The starting design was a nanobody (VHH) directed at a DsrE family protein from Sulfoacidibacillus. It had no well-defined position on the target, so none of its contacts could be assigned reliably. All structures and binding outcomes described here came from computation, and none from experiment.

Target sequence: MGNTTNSKGKMGIMIVSKDEQRVKVALSLALHIQEAPEQDGVSHLEVYLFAEATDLIDHASDEIKQMISELISRGVMVGACKNLVDAYHVHEKAIALNLQVSGANATLGRWANEHYVTLSF

Starting nanobody: QVQLVESGGSLVQPGGSLRLSCAASGRTSSTRTMGWFRQAPGKEREFVAAINWGNGYTNYADSAKGRFTLSRDNTKNTVYLQMNSLKPDDTAVYYCAAVARGSGGSPRGFKKYWGQGTQVTVSS

A model of the two together, with the target as the first chain:
């Protein structure tokens, strides 16, 4: 499949709030972007749970957990900060959701160095 | 509108390796994702690995990281799951899955399609 070289951007969506309506908007947007027609899509899409959104790993509604699981099954990286996962005591639940648990510095550094467009929710 | 055929499931000893294949046919030009799920007896179907068809990015379940590798052959609309260092806990029916546009004519009508499954048994 031939696309034009270097034509597509990269997007990182950082979710920092535990407000479920804002989180649903962010996750819905990520799913929509993943389903975009090839001419409108991005080459890389990542989602990262940070700050208070780490609480969602334990306390989110089934709908939010299902949206996270759906993104992951579609090949979207959904990550969470290791130190916060440990601090919230949600490591086993993060594993059960197949989240990529890693340092925030690694994710943010990659986004900066690889020129991701970033949105925060 | 997309048909998926898995192959490669077998009986293997612990520590062994297997390679599963999933070939997609039909209207494959709209495929966005292909990947693998598995279901052990008495358990819910669980995610194993998926590849984004557009950019090749691959995501793995924690249980698969470091042991399984998902790859694709764009010319054959086929994905492969190389499974190494197999453990008895890997015993399951492995299902290929794809996300692709459905037959309804809607510009945004993406659906999940499933293969029939291939049995992997890891036993001494």
């Amino acid at each position: 499949m031939g696309n034009t070289t270097n034509s597509k951007g990269k997007m990182g969506i950082m979710i920092v709030s535990k407000d479920e309506q804002r989180v649903k908007v962010a996750l819905s947007l990520a799913l929509h972007i993943q389903e975009a027609p090839e001419q409108d899509g991005v080459s890389h899409l990542e989602v990262y749970l940070f700050a208070e959104a780490t609480d969602l790993i334990d306390h989110a509604s089934d709908e939010i957990k299902q949206m996270i699981s759906e993104l992951i099954s579609r090949g979207v990286m959904v990550g969470a900060c290791k130190n916060l996962v440990d601090a919230y005591h949600v490591h086993e639940k993060a594993i059960a959701l197949n989240l990529q648990v890693s340092g925030a510095n690694a994710t943010l550094g990659r986004w900066a160095n690889e020129h991701y467009v970033t949105l925060s929710f | 509108q997309v048909q998926l055929v898995e192959s490669g499931g077998s009986l293997v000893q612990p520590g062994g390796s297997l390679r599963l294949s999933c070939a997609a046919s039909g209207r494959t030009s709209s495929t966005r994702t292909m990947g693998w799920f598995r279901q052990a007896p008495g358990k819910e179907r669980e995610f194993v690995a998926a590849i984004n068809w557009g950019n090749g990015y691959t995501n793995y379940a924690d249980s698969a990281k470091g042991r399984f590798t998902l790859s694709r052959d764009n010319t054959k609309n086929t994905v492969y799951l190389q499974m190494n260092s197999l453990k008895p806990d890997d015993t399951a029916v492995y299902y290929c899955a794809a996300v692709a546009r459905g037959s309804g004519g809607s510009p945004r009508g993406f659906k999940k399609y499933w293969g029939q499954g291939t049995q992997v048994t890891v036993s001494s």

Residues are numbered sequentially along each chain, not by an antibody scheme. Every edit was in the nanobody, and each variant was compared with the reference, the best design up to that point.

The first variant, Y57F, removed the hydroxyl from Tyr57 in CDR2, a residue with no known partner. The edit was expected to reduce affinity. The nanobody's position remained uncertain, leaving no contacts to explain the loss.

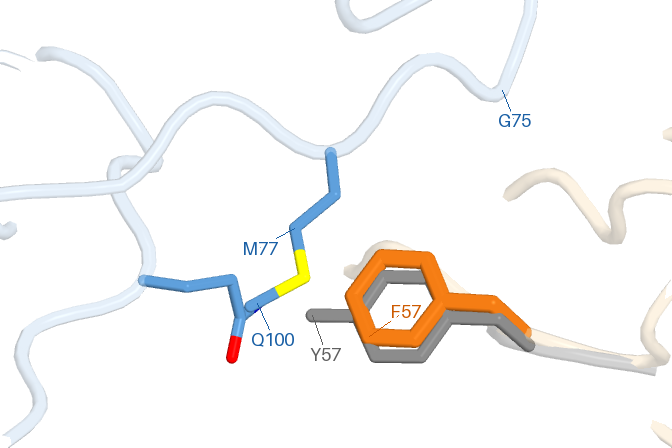
Y57F near target Gly75, Met77 and Gln100, with the old binder overlaid on the new pose, the old side chain gray, the new one orange and target residues blue. These views use one predicted model apiece and draw its polar contacts as dashes; the text follows the consensus of the predictions, so the two can differ.

N55L replaced the amide of Asn55, also in CDR2 and also without assigned contacts, with a hydrocarbon of similar size. The modelled interaction got weaker. Again no dependable pose emerged to suggest why.

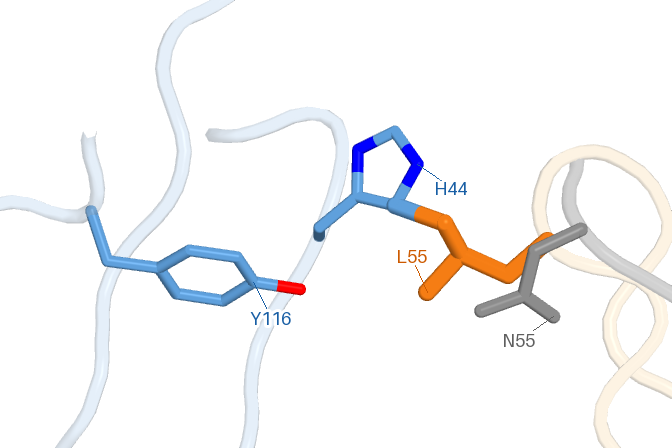
N55L near target His44 and Tyr116, with the old binder overlaid on the new pose.

The next variant combined T33S in CDR1, N52R in CDR2, and R108K and F110L in CDR3, all at positions with unknown partners. Together they were predicted to destabilize the complex. The binding mode stayed unresolved, and no single edit could be blamed.

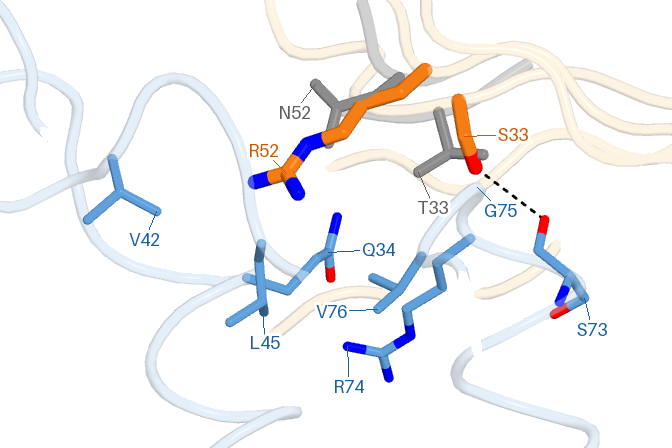
T33S and N52R with target residues including Gln34, Arg74 and Gly75.

R32Q, T33Y, Y57K and F110V also spanned all three loops, at residues with no established contacts. Affinity was expected to fall, and the variant offered no reliable structure in which to trace the cause.

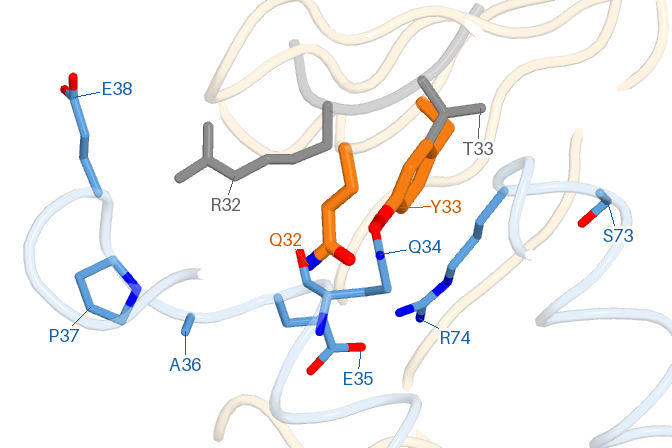
T33Y and R32Q with target Gln34 through Glu38, Ser73 and Arg74.

N59Q lengthened Asn59 of CDR2, whose partners were likewise unknown, by one methylene. The modelled interaction weakened, for reasons the still uncertain pose could not show. The starting design remained the reference.

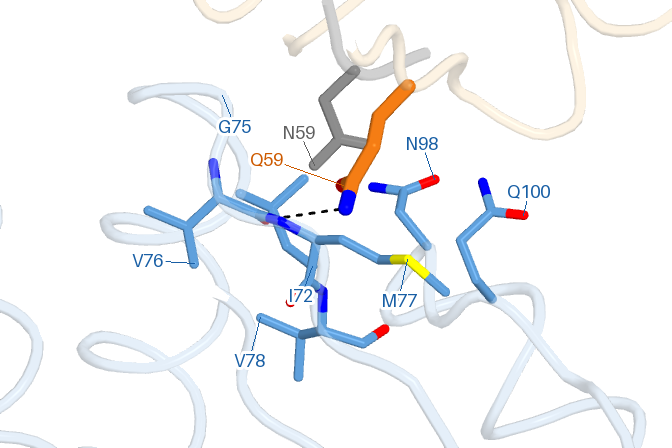
N59Q with target residues including Ile72, Gly75 and Val76.

G54R in CDR2 and G102D in CDR3 put charged side chains on two glycines that had no assigned contacts. The pair was predicted to stabilize the complex greatly, and this variant became the reference. The nanobody now took a defined position, with its Arg54 forming a salt bridge to target Glu38, while its Asp102 made no lasting contact. The long, positive arginine may have supplied an anchor, and replacing glycines may have stiffened the loops, but neither edit was tested alone.

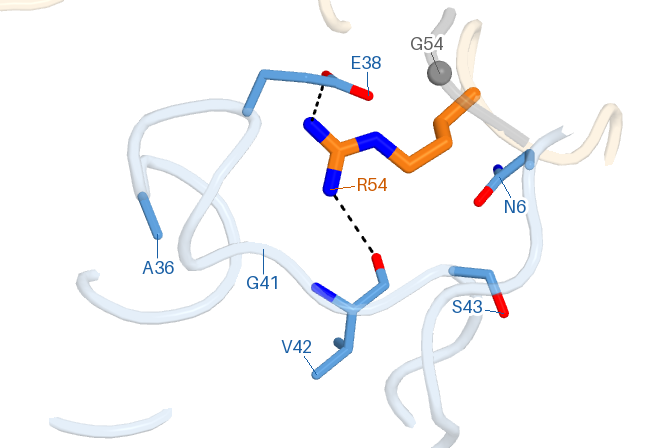
G54R with target residues including Ala36, Glu38 and Ser43.

K112T exchanged Lys112 of CDR3, which formed a salt bridge with Glu70 on a target helix, for a short, neutral residue. This was expected to reduce affinity sharply. The defined pose was lost, suggesting that the charge pair had helped hold the nanobody in place.

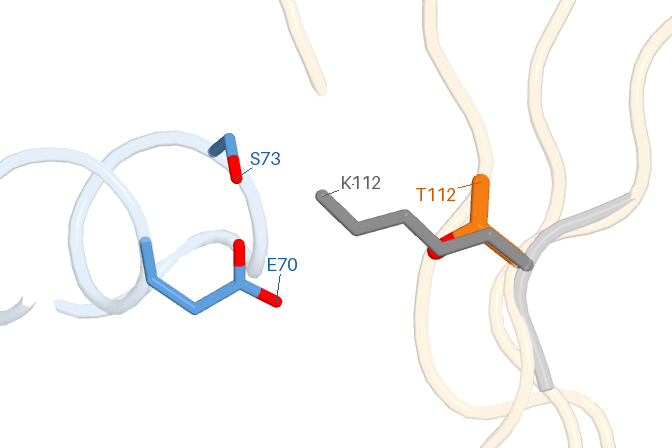
K112T near target Glu70 and Ser73, with the variant overlaid on the reference pose.

N52F placed an aromatic ring in CDR2, where Asn52 lay against Gly75 in a target loop. The modelled interaction got much weaker, and the nanobody no longer settled in one position. Because glycine has no side chain, a neighbor can approach its backbone closely, and the ring was probably too large for that fit.

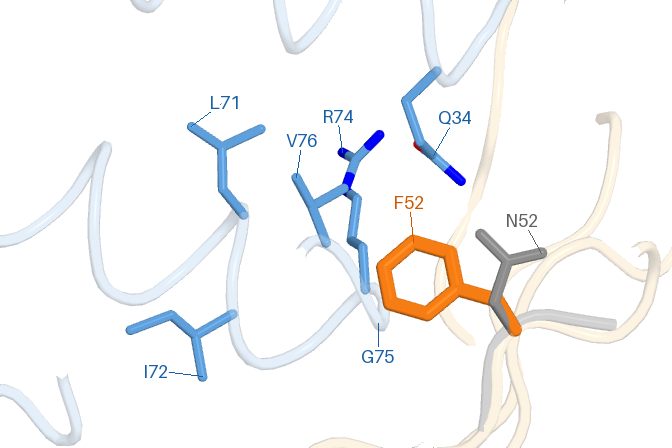
N52F near target Arg74, Gly75 and Val76, with the variant overlaid on the reference pose.

N52F was then combined with R54G, Y57F and R108Y. In the reference, Asn52 touched target Gly75, Arg54 paired with Glu38, and Tyr57 rested on Gly75 and Met77 while hydrogen bonding to Gln100; Arg108 had no steady partner. The combination was predicted to destabilize the complex severely. No reliable pose survived. Since N52F alone had a similar effect, the result said little about the other edits.

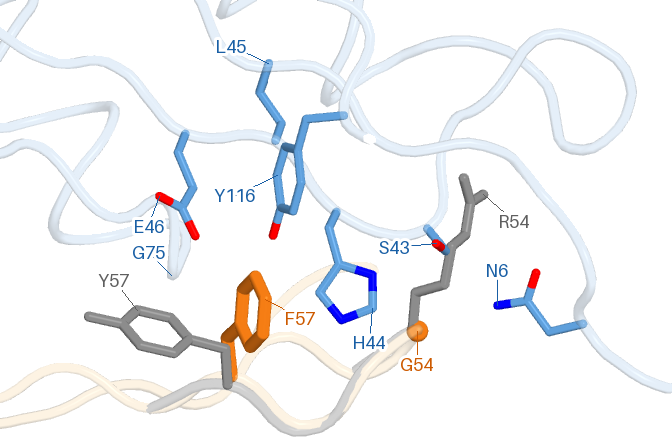
Y57F and R54G near target residues including Ser43, His44 and Gly75, with the variant overlaid on the reference pose.

R32I and Y57S changed Arg32 of CDR1, which hydrogen bonded to the backbone of target Ala36, and Tyr57, with its contacts to Gly75, Met77 and Gln100. A large drop in affinity was expected. The pose became uncertain again. Isoleucine has no side-chain hydrogen bond donor and serine covers little surface, so either edit could have contributed.

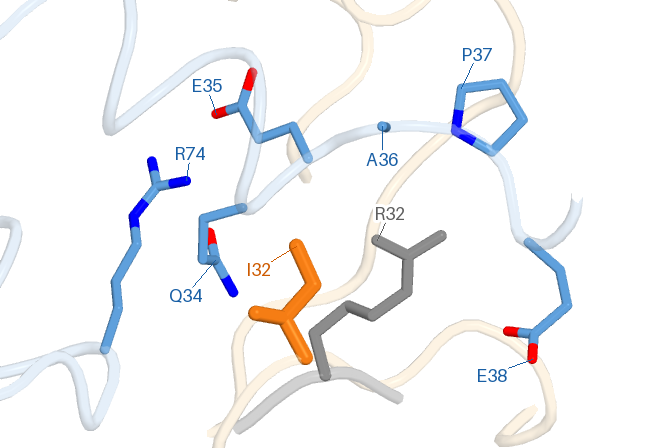
R32I near target Gln34, Glu35 and Ala36, with the variant overlaid on the reference pose.

T33M, N55S, N59V and F110Y altered four contacting residues. Thr33, Asn55 and Asn59 each hydrogen bonded to target backbone: Thr33 at Arg74, Asn55 at Ser43, and Asn59 at Ile72 and Val76. They also lay against Arg74, His44, and Ile72 and Gly75, respectively, while Phe110 rested on Glu35. The modelled interaction got weaker. The new side chains kept all of this packing, but those hydrogen bonds disappeared. Surface contact was probably a poor substitute for polar groups matched to exposed backbone, although the edits were not separated.

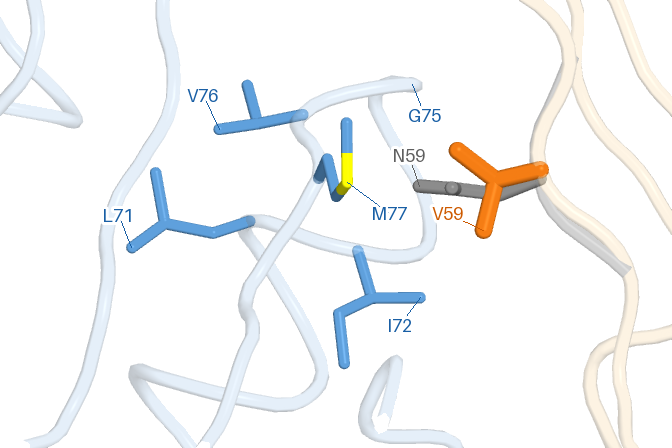
N59V with target residues including Ile72, Gly75 and Val76.

K112R kept the positive charge of Lys112, the partner of target Glu70, but spread it over a guanidinium group. The edit was expected to enhance affinity and was carried forward. Arg112 retained the salt bridge and added a hydrogen bond to target Ser73, and the nanobody's Arg32 gained one to the backbone of Glu35. Arginine's greater reach and additional donors apparently outweighed the cost of approaching the like charge of target Arg74.

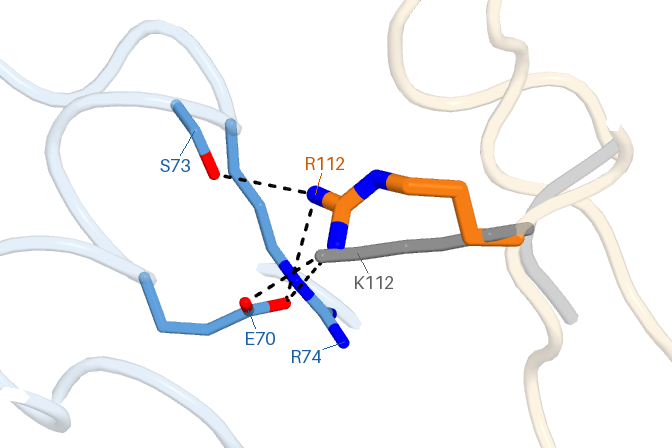
K112R with target Glu70, Ser73 and Arg74.

T33S removed a methyl group from Thr33, which touched target Arg74 and hydrogen bonded to its backbone. The modelled interaction got stronger, making this variant the reference. Ser33 still lay against Arg74 but lacked the hydrogen bond, and the nanobody's Tyr57 lost its contact with Gly75. These contacts did not explain the gain; a smaller side chain may simply have fitted more easily.

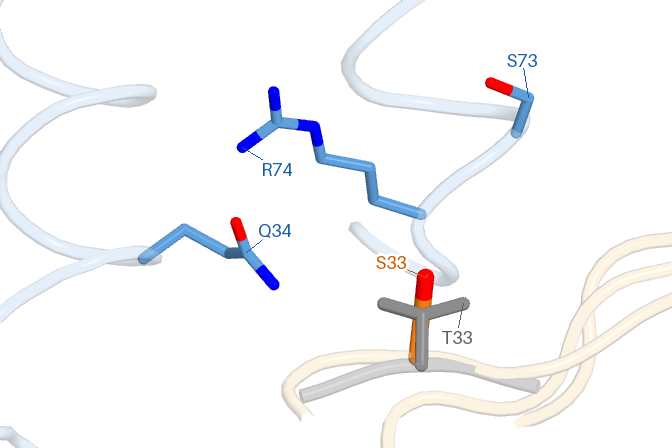
T33S with target Gln34, Ser73 and Arg74.

P107K replaced Pro107, a CDR3 residue with no persistent target contact. Predicted affinity was essentially unchanged, and the edit was not kept. Lys107 found no partner either, consistent with a position outside the interface. The salt bridge between Arg54 and target Glu38, by then absent from the reference, reappeared without evident benefit.

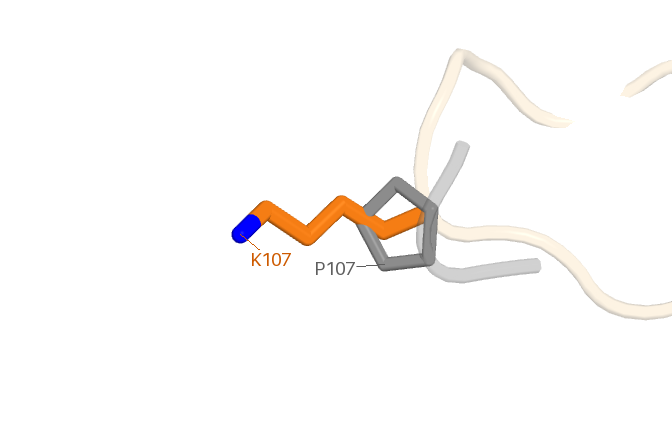
P107K, with no target residue close enough to be drawn.

P107K was next joined by G56D, Y57N and T58I in CDR2. Of the four old residues, only Tyr57 consistently touched the target, at Met77. This set was predicted to stabilize the complex, and all four edits entered the reference. Asn57 gave up the Met77 contact and hydrogen bonded to the backbone of target Gly75, while Asp56, Ile58 and Lys107 had no steady partners. P107K alone had been neutral, so the gain probably arose in CDR2, through the new bond or a change in loop shape.

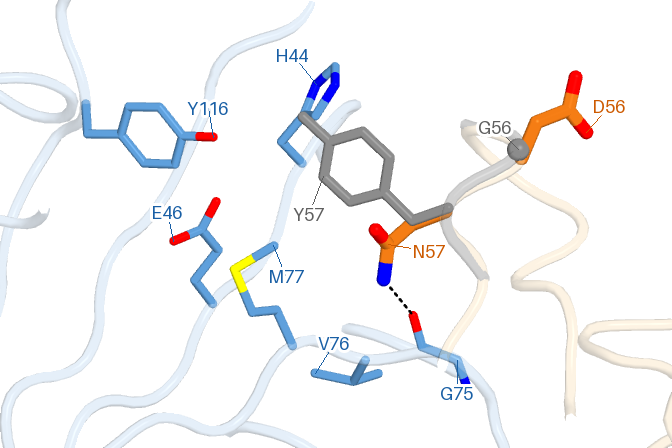
Y57N and G56D with target residues including His44, Gly75 and Met77.

S33I and A50R enlarged two small residues: Ser33, against target Arg74, and Ala50 of CDR2, against Ser73. The modelled interaction became far weaker, and the reference stood. The variant had no dependable pose. Crowding at the end of the target helix was a likely cause, perhaps worsened by another positive charge near Arg74, though the two edits' shares were unknown.

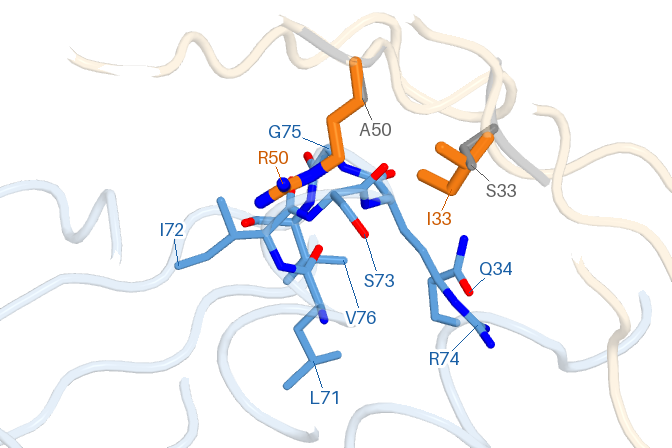
A50R and S33I near target residues including Ser73, Arg74 and Gly75, with the variant overlaid on the reference pose.

The best design overall carried T33S, G54R, G56D, Y57N, T58I, G102D, P107K and K112R. It had a confidently modelled interface and was expected to bind far more strongly than the starting nanobody.

Final nanobody: QVQLVESGGSLVQPGGSLRLSCAASGRTSSTRSMGWFRQAPGKEREFVAAINWRNDNINYADSAKGRFTLSRDNTKNTVYLQMNSLKPDDTAVYYCAAVARDSGGSKRGFKRYWGQGTQVTVSS

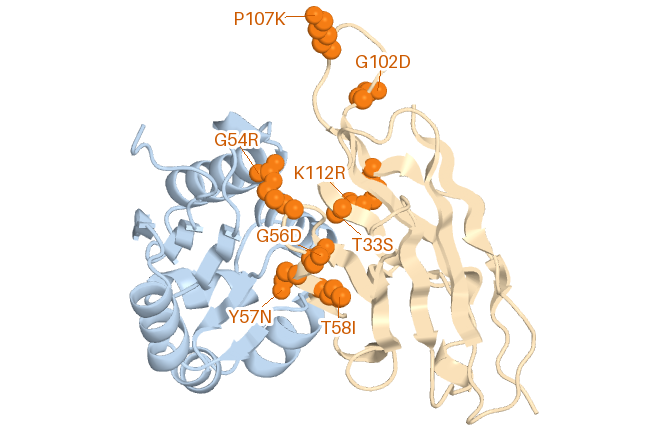
The final complex, with the target pale blue, the binder pale orange and side chains that differ from the start as orange spheres.

The predictions favored a binder that fitted closely around the target's helix end and loop from Glu70 to Val76. The clearest preference was for a long, positive side chain at nanobody position 112, facing Glu70, with arginine ahead of lysine. Small residues appeared to suit nanobody positions 33 and 50, against Arg74 and Ser73. Asparagines served at 52, 57 and 59, the first lying on Gly75 and the others bonding to the backbone of Ile72, Gly75 and Val76. Around this center, the nanobody's Phe37 and Phe47 covered Ser73, Phe47 also met Ile72, Val99 touched Arg74, and Asp62 reached Ile95 and Asn98, although these positions were never varied.

On the neighboring target stretch, Ile33 to His44, the models favored hydrogen bond donors able to reach backbone. The nanobody's Arg32 engaged Gln34 through Ala36, its Asn55 bonded to Ser43, and its Phe110 lay on Glu35. Its Arg54 ended up bonding to the backbone of Ile33 and Ala36, so the salt bridge to Glu38 seemed optional. The predictions argued against a short, neutral residue at nanobody position 112 and an aromatic ring at 52. Less firmly, since those edits came in groups, they argued against bulk at 33 and 50 and against trading backbone hydrogen bonds for packing alone.